A nanobody against an enterobacterial chaperone

A phenylalanine stood on a loop of our target, a molecular chaperone from Enterobacteriaceae, with an aspartate beside it and a lysine a little further along. We followed a nanobody through rounds of substitution at this site, comparing each variant with the incumbent, the best design up to that point. Every structure and outcome was computed, and none was measured at the bench.

The target: KLFYRPKAILPEKYSRWDNQLVLHKVSGGYRVENPTPYYMTVIGITAAPGQAVAQGFQTVMVAPKSSAMVKSAQFATPHVTTINDFGGKPTLPFRCNGDVCRAEVPKS

The starting nanobody: EVQLQASGGGLVQPGGSLRLSCAASGITSSIDLTSWYRQAPGKQREVVATIASFGGTRYQDSVEGRFTISRDMAKNTVYLQMNSLKPEDTAVYFCNAMSIEGQFKEYWGQGTQVTVSS

Structure prediction before any mutation:
């Protein structure tokens, strides 16, 4: 719902915050940690790029500086799709070390 | 199922104006974001403007100050007022709607051609 708080759903213009999310494997899916000052809306977690999100996946808006449970199957390389500040839907691969998964950073 | 009908395209001279309309029907859940996209020949489709259901708007830098996105809630229609049109605005324009409450859903309308030429 996009009530009186449009910035909470649409991140700051030209900012990239999706690469700061941290996934923690937990029973039933992932706890998604959002260390940013903005709401981060997660619309899918998949095993590979371009893969359709599982039917029944519930969108989660993770509040600033907090975490939220996201029900999902667990994957070796979870691909997380979020909504960005232009209404786009970028997908990032996450690399897991044990139960903690972080976004893969492109090589420079 | 949600159906989006885009209209209002046409041929216009540089400096002219057009208003695009995106009428929605078959709405079974709230629409949270409505966007206009455009695709010029040989280029990737790009977002031009976005309006959130209760206020917020975002614009691509190249159109900010010239284009205005707005919504008529009673008609379930989103408009794109395009002023001071330039040849580089020539493209097929598409409307897009997203429902993000519950399961994510996305809908696309058919394109409407905008041509800006002398």
């Amino acid at each position: 719902k996009l009530f009186y708080r449009p910035k909470a759903i649409l991140p700051e213009k030209y900012s990239r915050w999706d690469n700061q999310l941290v996934l923690h494997k937990v029973s039933g899916g992932y706890r998604v940690e959002n260390p940013t000052p903005y709401y981060m809306t997660v619309i899918g977690i998949t095993a590979a790029p371009g893969q359709a999100v599982a039917q029944g996946f519930q969108t989660v808006m993770v509040a600033p500086k907090s975490s939220a449970m996201v029900k999902s199957a667990q994957f070796a390389t979870p691909h997380v799709t979020t909504i960005n500040d232009f209404g786009g839907k970028p997908t990032l691969p996450f690399r897991c070390n044990g139960d903690v998964c972080r976004a893969e950073v492109p090589k420079s | 199922e949600v159906q989006l009908q885009a209209s209002g395209g046409g041929l216009v001279q540089p400096g002219g104006s057009l208003r695009l309309s995106c009428a929605a029907s078959g709405i079974t859940s709230s629409i949270d974001l409505t966007s206009w996209y455009r695709q010029a020949p040989g280029k990737q489709r790009e977002v031009v403007a976005t309006i959130a259901s209760f206020g917020g708007t975002r614009y691509q830098d190249s159109v900010e100050g010239r284009f205005t996105i707005s919504r008529d809630m009673a008609k379930n229609t989103v408009y794109l007022q395009m002023n001071s049109l330039k040849p580089e605005d020539t493209a097929v324009y598409f409307c897009n709607a997203m429902s993000i409450e519950g399961q994510f859903k996305e809908y696309w309308g058919q394109g409407t051609q905008v041509t800006v030429s002398s």

Numbering runs sequentially along each chain, without an antibody scheme, and substitutions always refer to the binder. At the outset, the binder's V47 and T50 met the target's F86, while its CDR3 reached from the target's T59 across I43 and I83 to K89.

1. L33M in CDR1 with Q103G in CDR3 left the predicted hold on the target far looser. L33 had only grazed the target's I83, while Q103 had rested against its G56. The variant could not be placed reliably, and this round alone could not divide the blame.

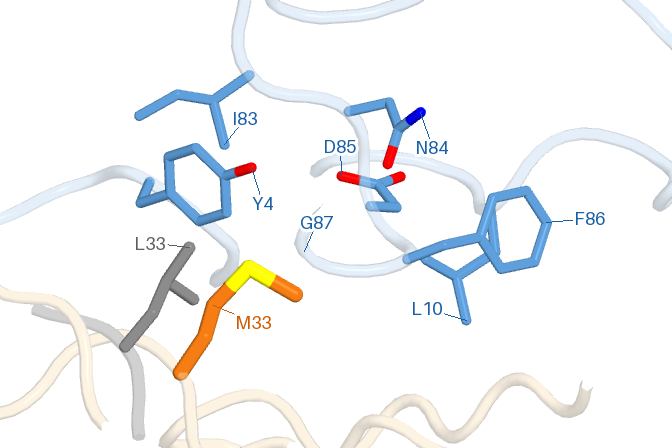
L33M near the target's I83 and F86, with the old side chain gray, the new one orange and target residues blue. Only one of the repeated predictions is pictured each time, with dashes for its possible hydrogen bonds; the text follows the consensus of the predictions, so the two can differ.

2. For E106W in CDR3, the computed result was a large loss of binding. E106 had formed a salt bridge with the target's K89, and with tryptophan no dependable complex emerged. A bulky neutral ring presumably could not replace that charge pairing.

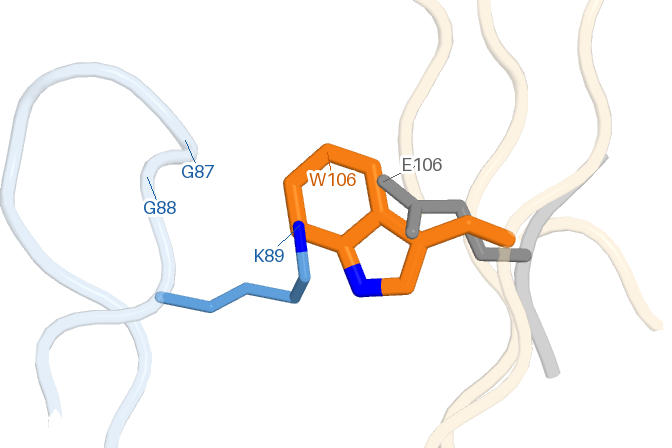
E106W laid onto the earlier pose, beside the target's G87, G88 and K89.

3. Given G56S in CDR2, the variant was expected to roughly equal the incumbent. Neither glycine nor serine kept in touch with the target, so the hydroxyl apparently had nothing to offer. We kept glycine.

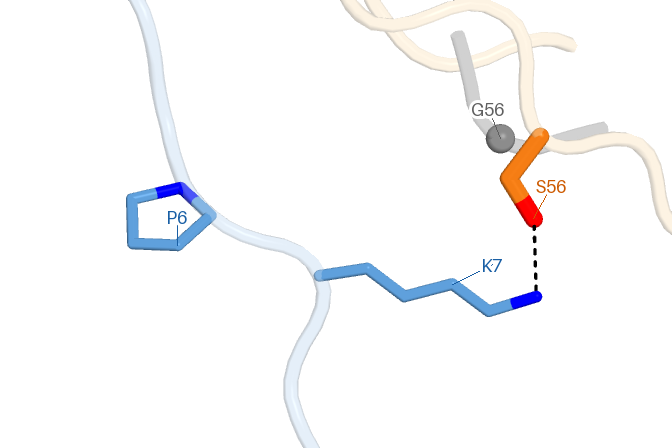
G56S with the target's P6 and K7.

4. The M98E and E101P variant, changed twice in CDR3, was predicted to bind far worse. M98 had lain against the target's K89, and E101 had paired with its K1. No credible pose remained. Lost packing, lost charge or proline's backbone constraint could each have contributed.

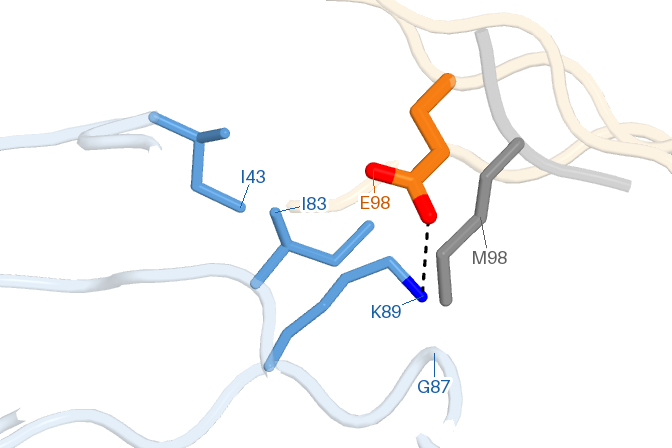
M98E among the target's I43, I83, G87 and K89.

5. For G102S with E106Q, we expected much weaker binding than the incumbent's. G102 had hydrogen bonded through its backbone to the target's T59, and glutamine removed the charge that faced its K89. With both CDR3 contacts altered, the placement became uncertain.

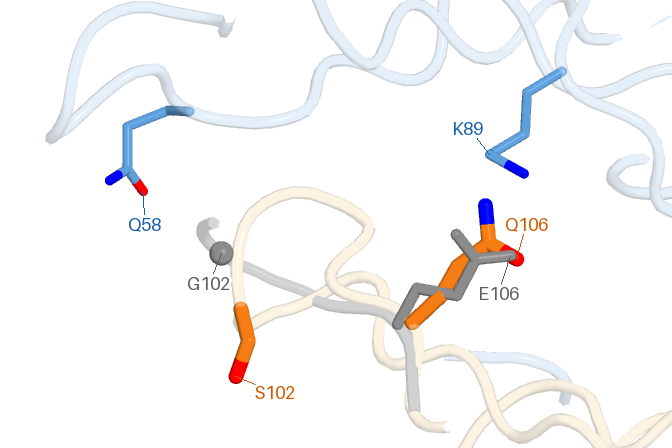
E106Q and G102S laid onto the earlier pose, with the target's Q58 and K89.

6. D32W in CDR1 with M98D came out as a predicted loss. D32 had merely brushed the target's K1, whereas M98 had packed against its K89. The model settled on no clear arrangement. Both acids tried at 98 had now accompanied losses, hinting at a need for nonpolar packing, though neither was tested alone.

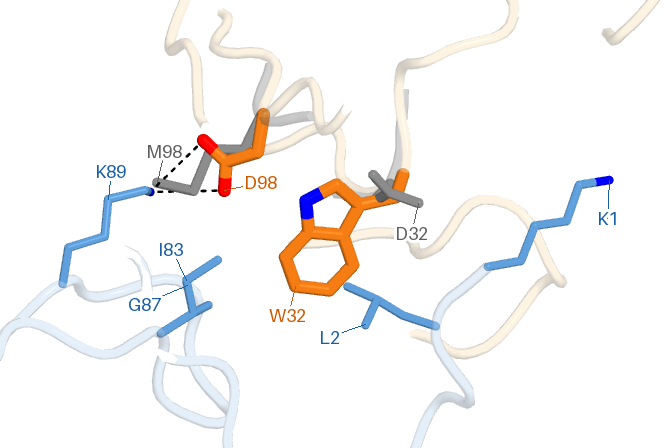
M98D and D32W with the target's K1, I83, G87 and K89.

7. L33M by itself left the modelled hold tighter, and became the incumbent. Where leucine had grazed the target's I83, methionine settled against I83 and G87, probably helped by its longer, more flexible chain. The binder repositioned, its R58 gaining a salt bridge with the target's D85 and its I100 meeting T41. This pointed to Q103G, alone or in combination, as the trouble in round one.

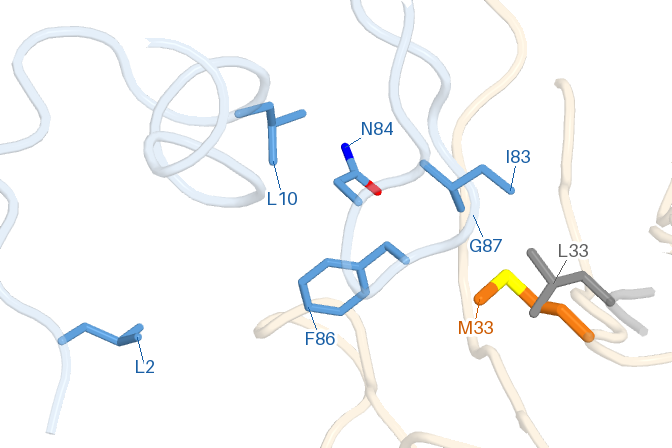
L33M beside the target's I83, F86 and G87.

8. For F54S with Y59N in CDR2, the computed result was a loss. F54 had covered the target's M61 and Y59 had skimmed its F86, but neither small polar replacement held a contact. The binder moved, and R58, M98 and I100 each lost some packing, although E106 gained some. Removing aromatic surface plausibly loosened the fit.

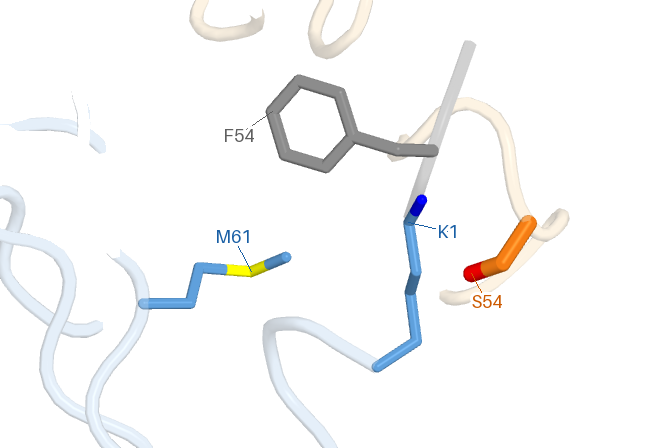
F54S with the target's K1 and M61.

9. Given D32Y with G55A in CDR2, the variant was expected to surpass the incumbent, and both were carried forward. Neither old residue had a lasting contact. Y32 now lay against the target's M61 and I83 and hydrogen bonded to T41, suiting a greasy patch with a polar edge, while A55 touched the target's F3 and Y4. In the adjusted pose, the binder's T50 bonded to the backbone of the target's D85, and M98 reached I83. Either substitution might have driven the gain.

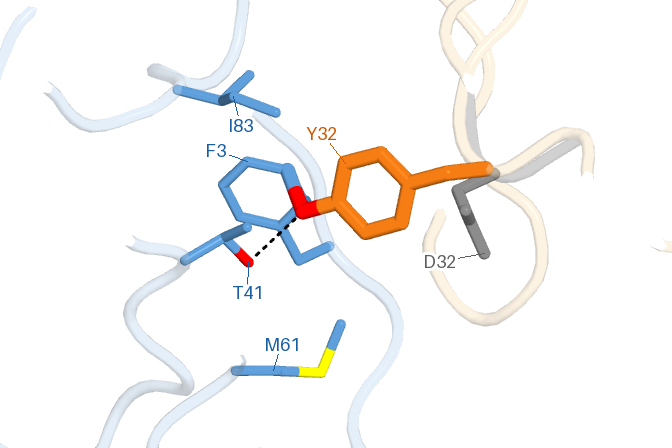
D32Y, with the old binder laid onto the new pose, near the target's T41, M61 and I83.

10. The G102V and E106Y variant was predicted to bind far worse. It put a branched side chain where glycine had bonded to the target's T59, and again removed the partner of its K89. As in round five, no trustworthy complex was found.

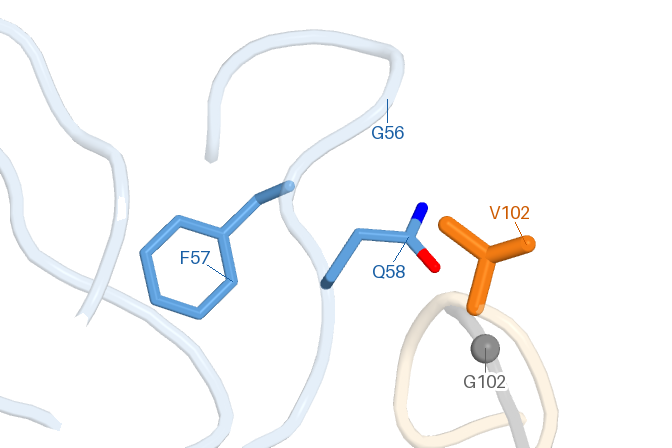
G102V laid onto the earlier pose, by the target's G56, F57 and Q58.

11. For G102R with Q103R, we expected much weaker binding. R102 kept the backbone-to-backbone bond with the target's T59 but lost glycine's other bond to it. At 103, a hydrogen bond moved from the backbone of the target's G56 to that of Q55. Two long, charged side chains may have disturbed a closely fitted turn.

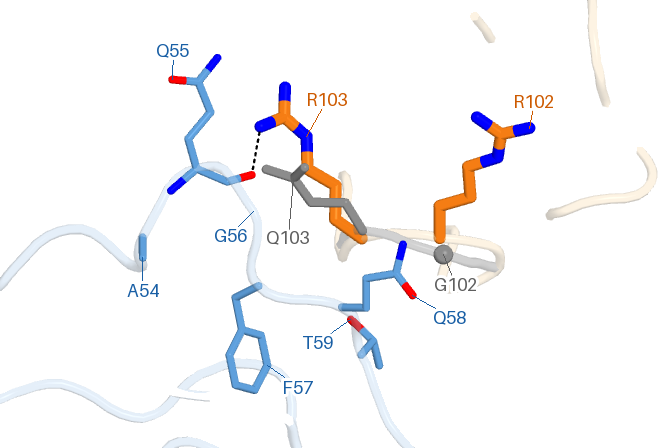
Q103R and G102R along the target's loop from A54 to T59.

12. A52K in CDR2 with E101A brought a predicted gain and gave us a new incumbent. A52 had made no regular contact, but K52 lay along the target's D85 and formed a salt bridge with it. E101 had by now no stable partner, and alanine found none. As the binder resettled, M33 met the target's D85 and Q103 leaned on its G56. The new charge pair was the likelier cause, though it was not isolated.

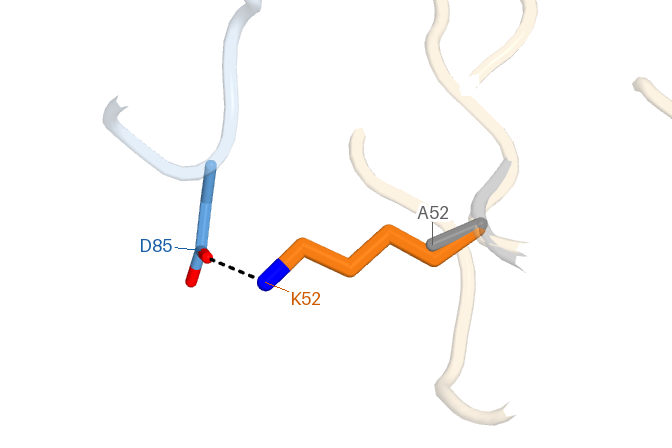
A52K, with the old binder laid onto the new pose, facing the target's D85.

13. I100Q in CDR3 left the predicted hold far looser. Isoleucine had fitted against the target's T41 and T59; glutamine left both for its M61, and the binder's M33 lost touch with D85. The two threonines, with their methyl groups, seemed to prefer a branched hydrocarbon to a polar amide.

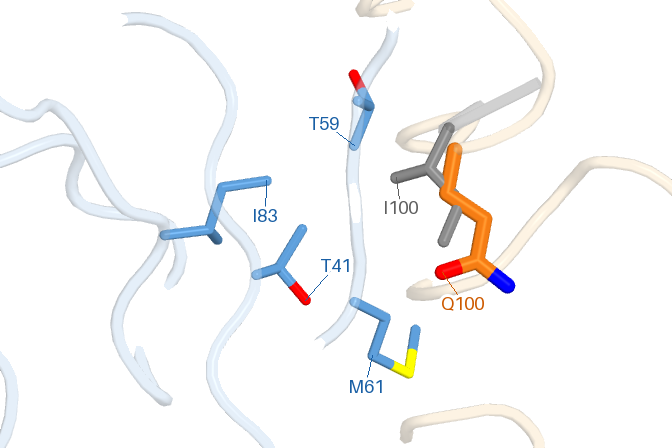
I100Q among the target's T41, T59, M61 and I83.

14. For R58F with Y59F in CDR2, the computed result was a loss. F58 still lay against the target's D85 and F86 but could not form arginine's salt bridge, and position 59 skimmed F86 as before. The binder's T50 lost its hold on both D85 and F86, while M33 regained I83. Packing apparently did not make up for the missing polar contacts.

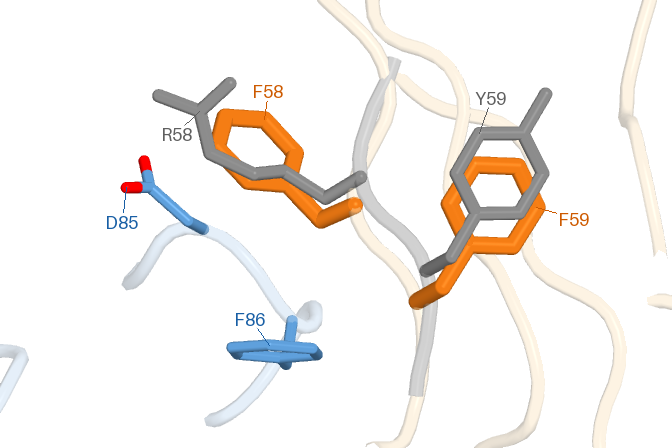
R58F and Y59F beside the target's D85 and F86.

15. Given G102R alone, the variant was expected to fall far short of the incumbent. Both hydrogen bonds to the target's T59 survived, and only the bond from the binder's Q103 to the backbone of the target's G56 vanished. That hardly explained so large a drop; perhaps the turn needed glycine's conformational freedom.

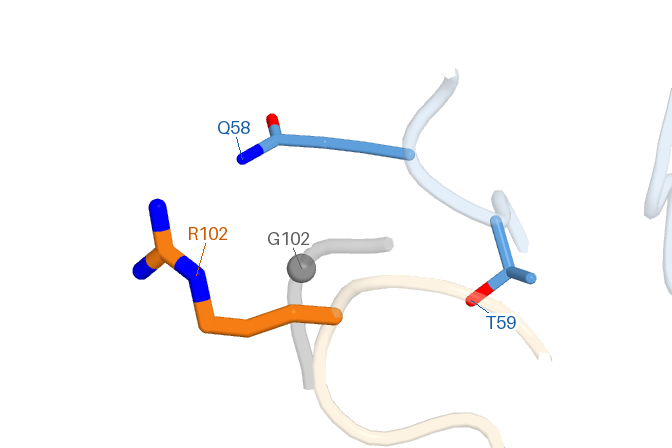
G102R next to the target's Q58 and T59.

16. The variant with K52H and, in CDR3, F104Y was predicted to bind far worse. Histidine still touched the target's D85, but without the salt bridge, and the binder's M33 slipped off that residue. Y104 kept phenylalanine's packing against the target's I43, I83 and K89 but lost a backbone bond to T59. Either the missing charge or a hydroxyl in greasy surroundings could have been costly.

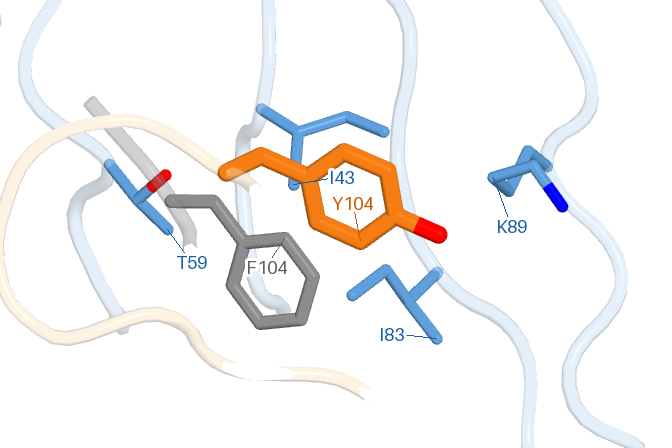
F104Y among the target's I43, T59, I83 and K89.

17. For T50I in CDR2 with E106L, we expected much weaker binding. T50 had bonded to the backbone of the target's D85 and touched F86, while E106 had paired with K89. The hydrocarbon replacements could supply neither polar interaction, and the binder had no convincing position.

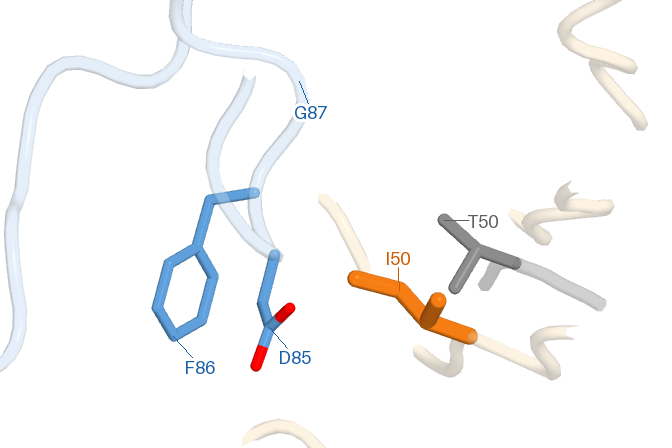
T50I beside the target's D85, F86 and G87.

18. Y32P with T50V came out as a predicted loss. Proline gave up tyrosine's contacts with the target's M61 and I83. Valine, shaped like threonine but lacking its hydroxyl, still touched the target's F86 but lost the bond to D85, and the binder's M33 traded D85 for I83. Both substitutions removed contacts, so either could have been responsible.

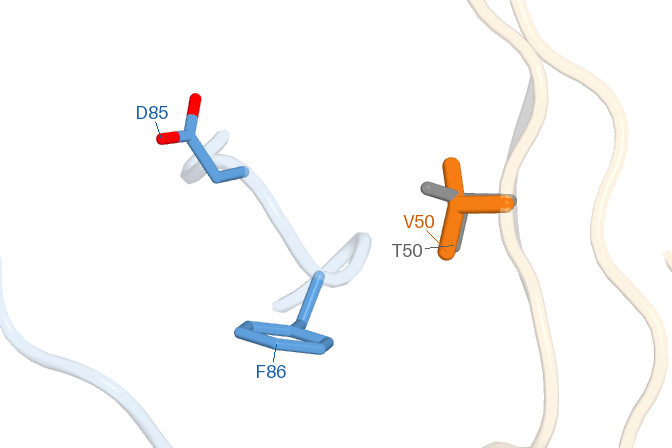
T50V, with the old binder laid onto the new pose, near the target's D85 and F86.

19. I100V left the predicted hold about as it was, and isoleucine stayed. Valine retained the packing against the target's T41 and T59 and added a backbone hydrogen bond to T59. Set beside glutamine, this suggested that a branched, nonpolar side chain mattered more than its exact length.

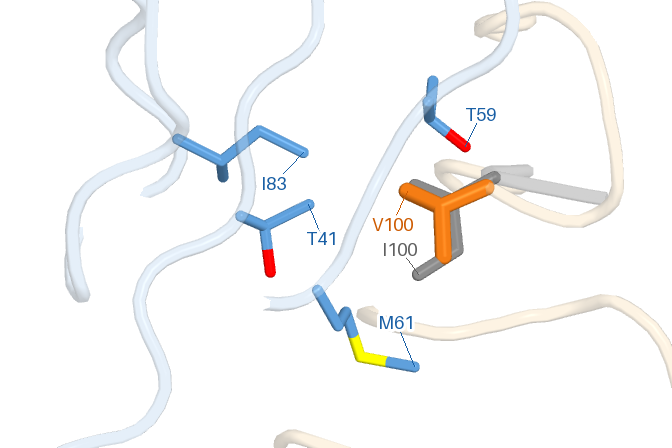
I100V among the target's T41, T59, M61 and I83.

The best design was the one from round twelve, carrying D32Y, L33M, A52K, G55A and E101A. It had a confidently modelled interface and was predicted to bind far better than the starting nanobody.

Its sequence: EVQLQASGGGLVQPGGSLRLSCAASGITSSIYMTSWYRQAPGKQREVVATIKSFAGTRYQDSVEGRFTISRDMAKNTVYLQMNSLKPEDTAVYFCNAMSIAGQFKEYWGQGTQVTVSS

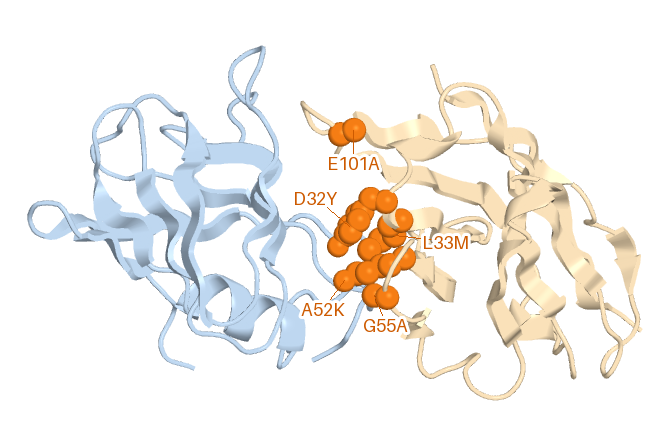
The whole final complex, with the target pale blue, the binder pale orange and side chains that differ from the start as orange spheres.

So what did this target want? The predictions favored complementary charges around its phenylalanine loop: the binder's K52 and R58 at the target's D85, and E106 at K89. The binder's T50 offered a small hydroxyl to the same loop and joined V47 and R58 against F86. Alongside, they favored nonpolar or aromatic side chains: Y32, M98 and F104 around the target's I83, a flexible methionine at 33, and isoleucine or valine at 100 against the target's T41 and T59. In the CDR3 turn, they favored glycine at 102 and glutamine at 103, following the target's backbone at T59 and G56.

The clearest things to avoid, each tested alone, were tryptophan at 106, glutamine at 100 and arginine at 102. On the weaker evidence of paired substitutions, the predictions also discouraged acids at 98, removing the charge at 52 or 58, and stripping away the hydroxyl at 50 or the aromatic rings at 32, 54 and 59.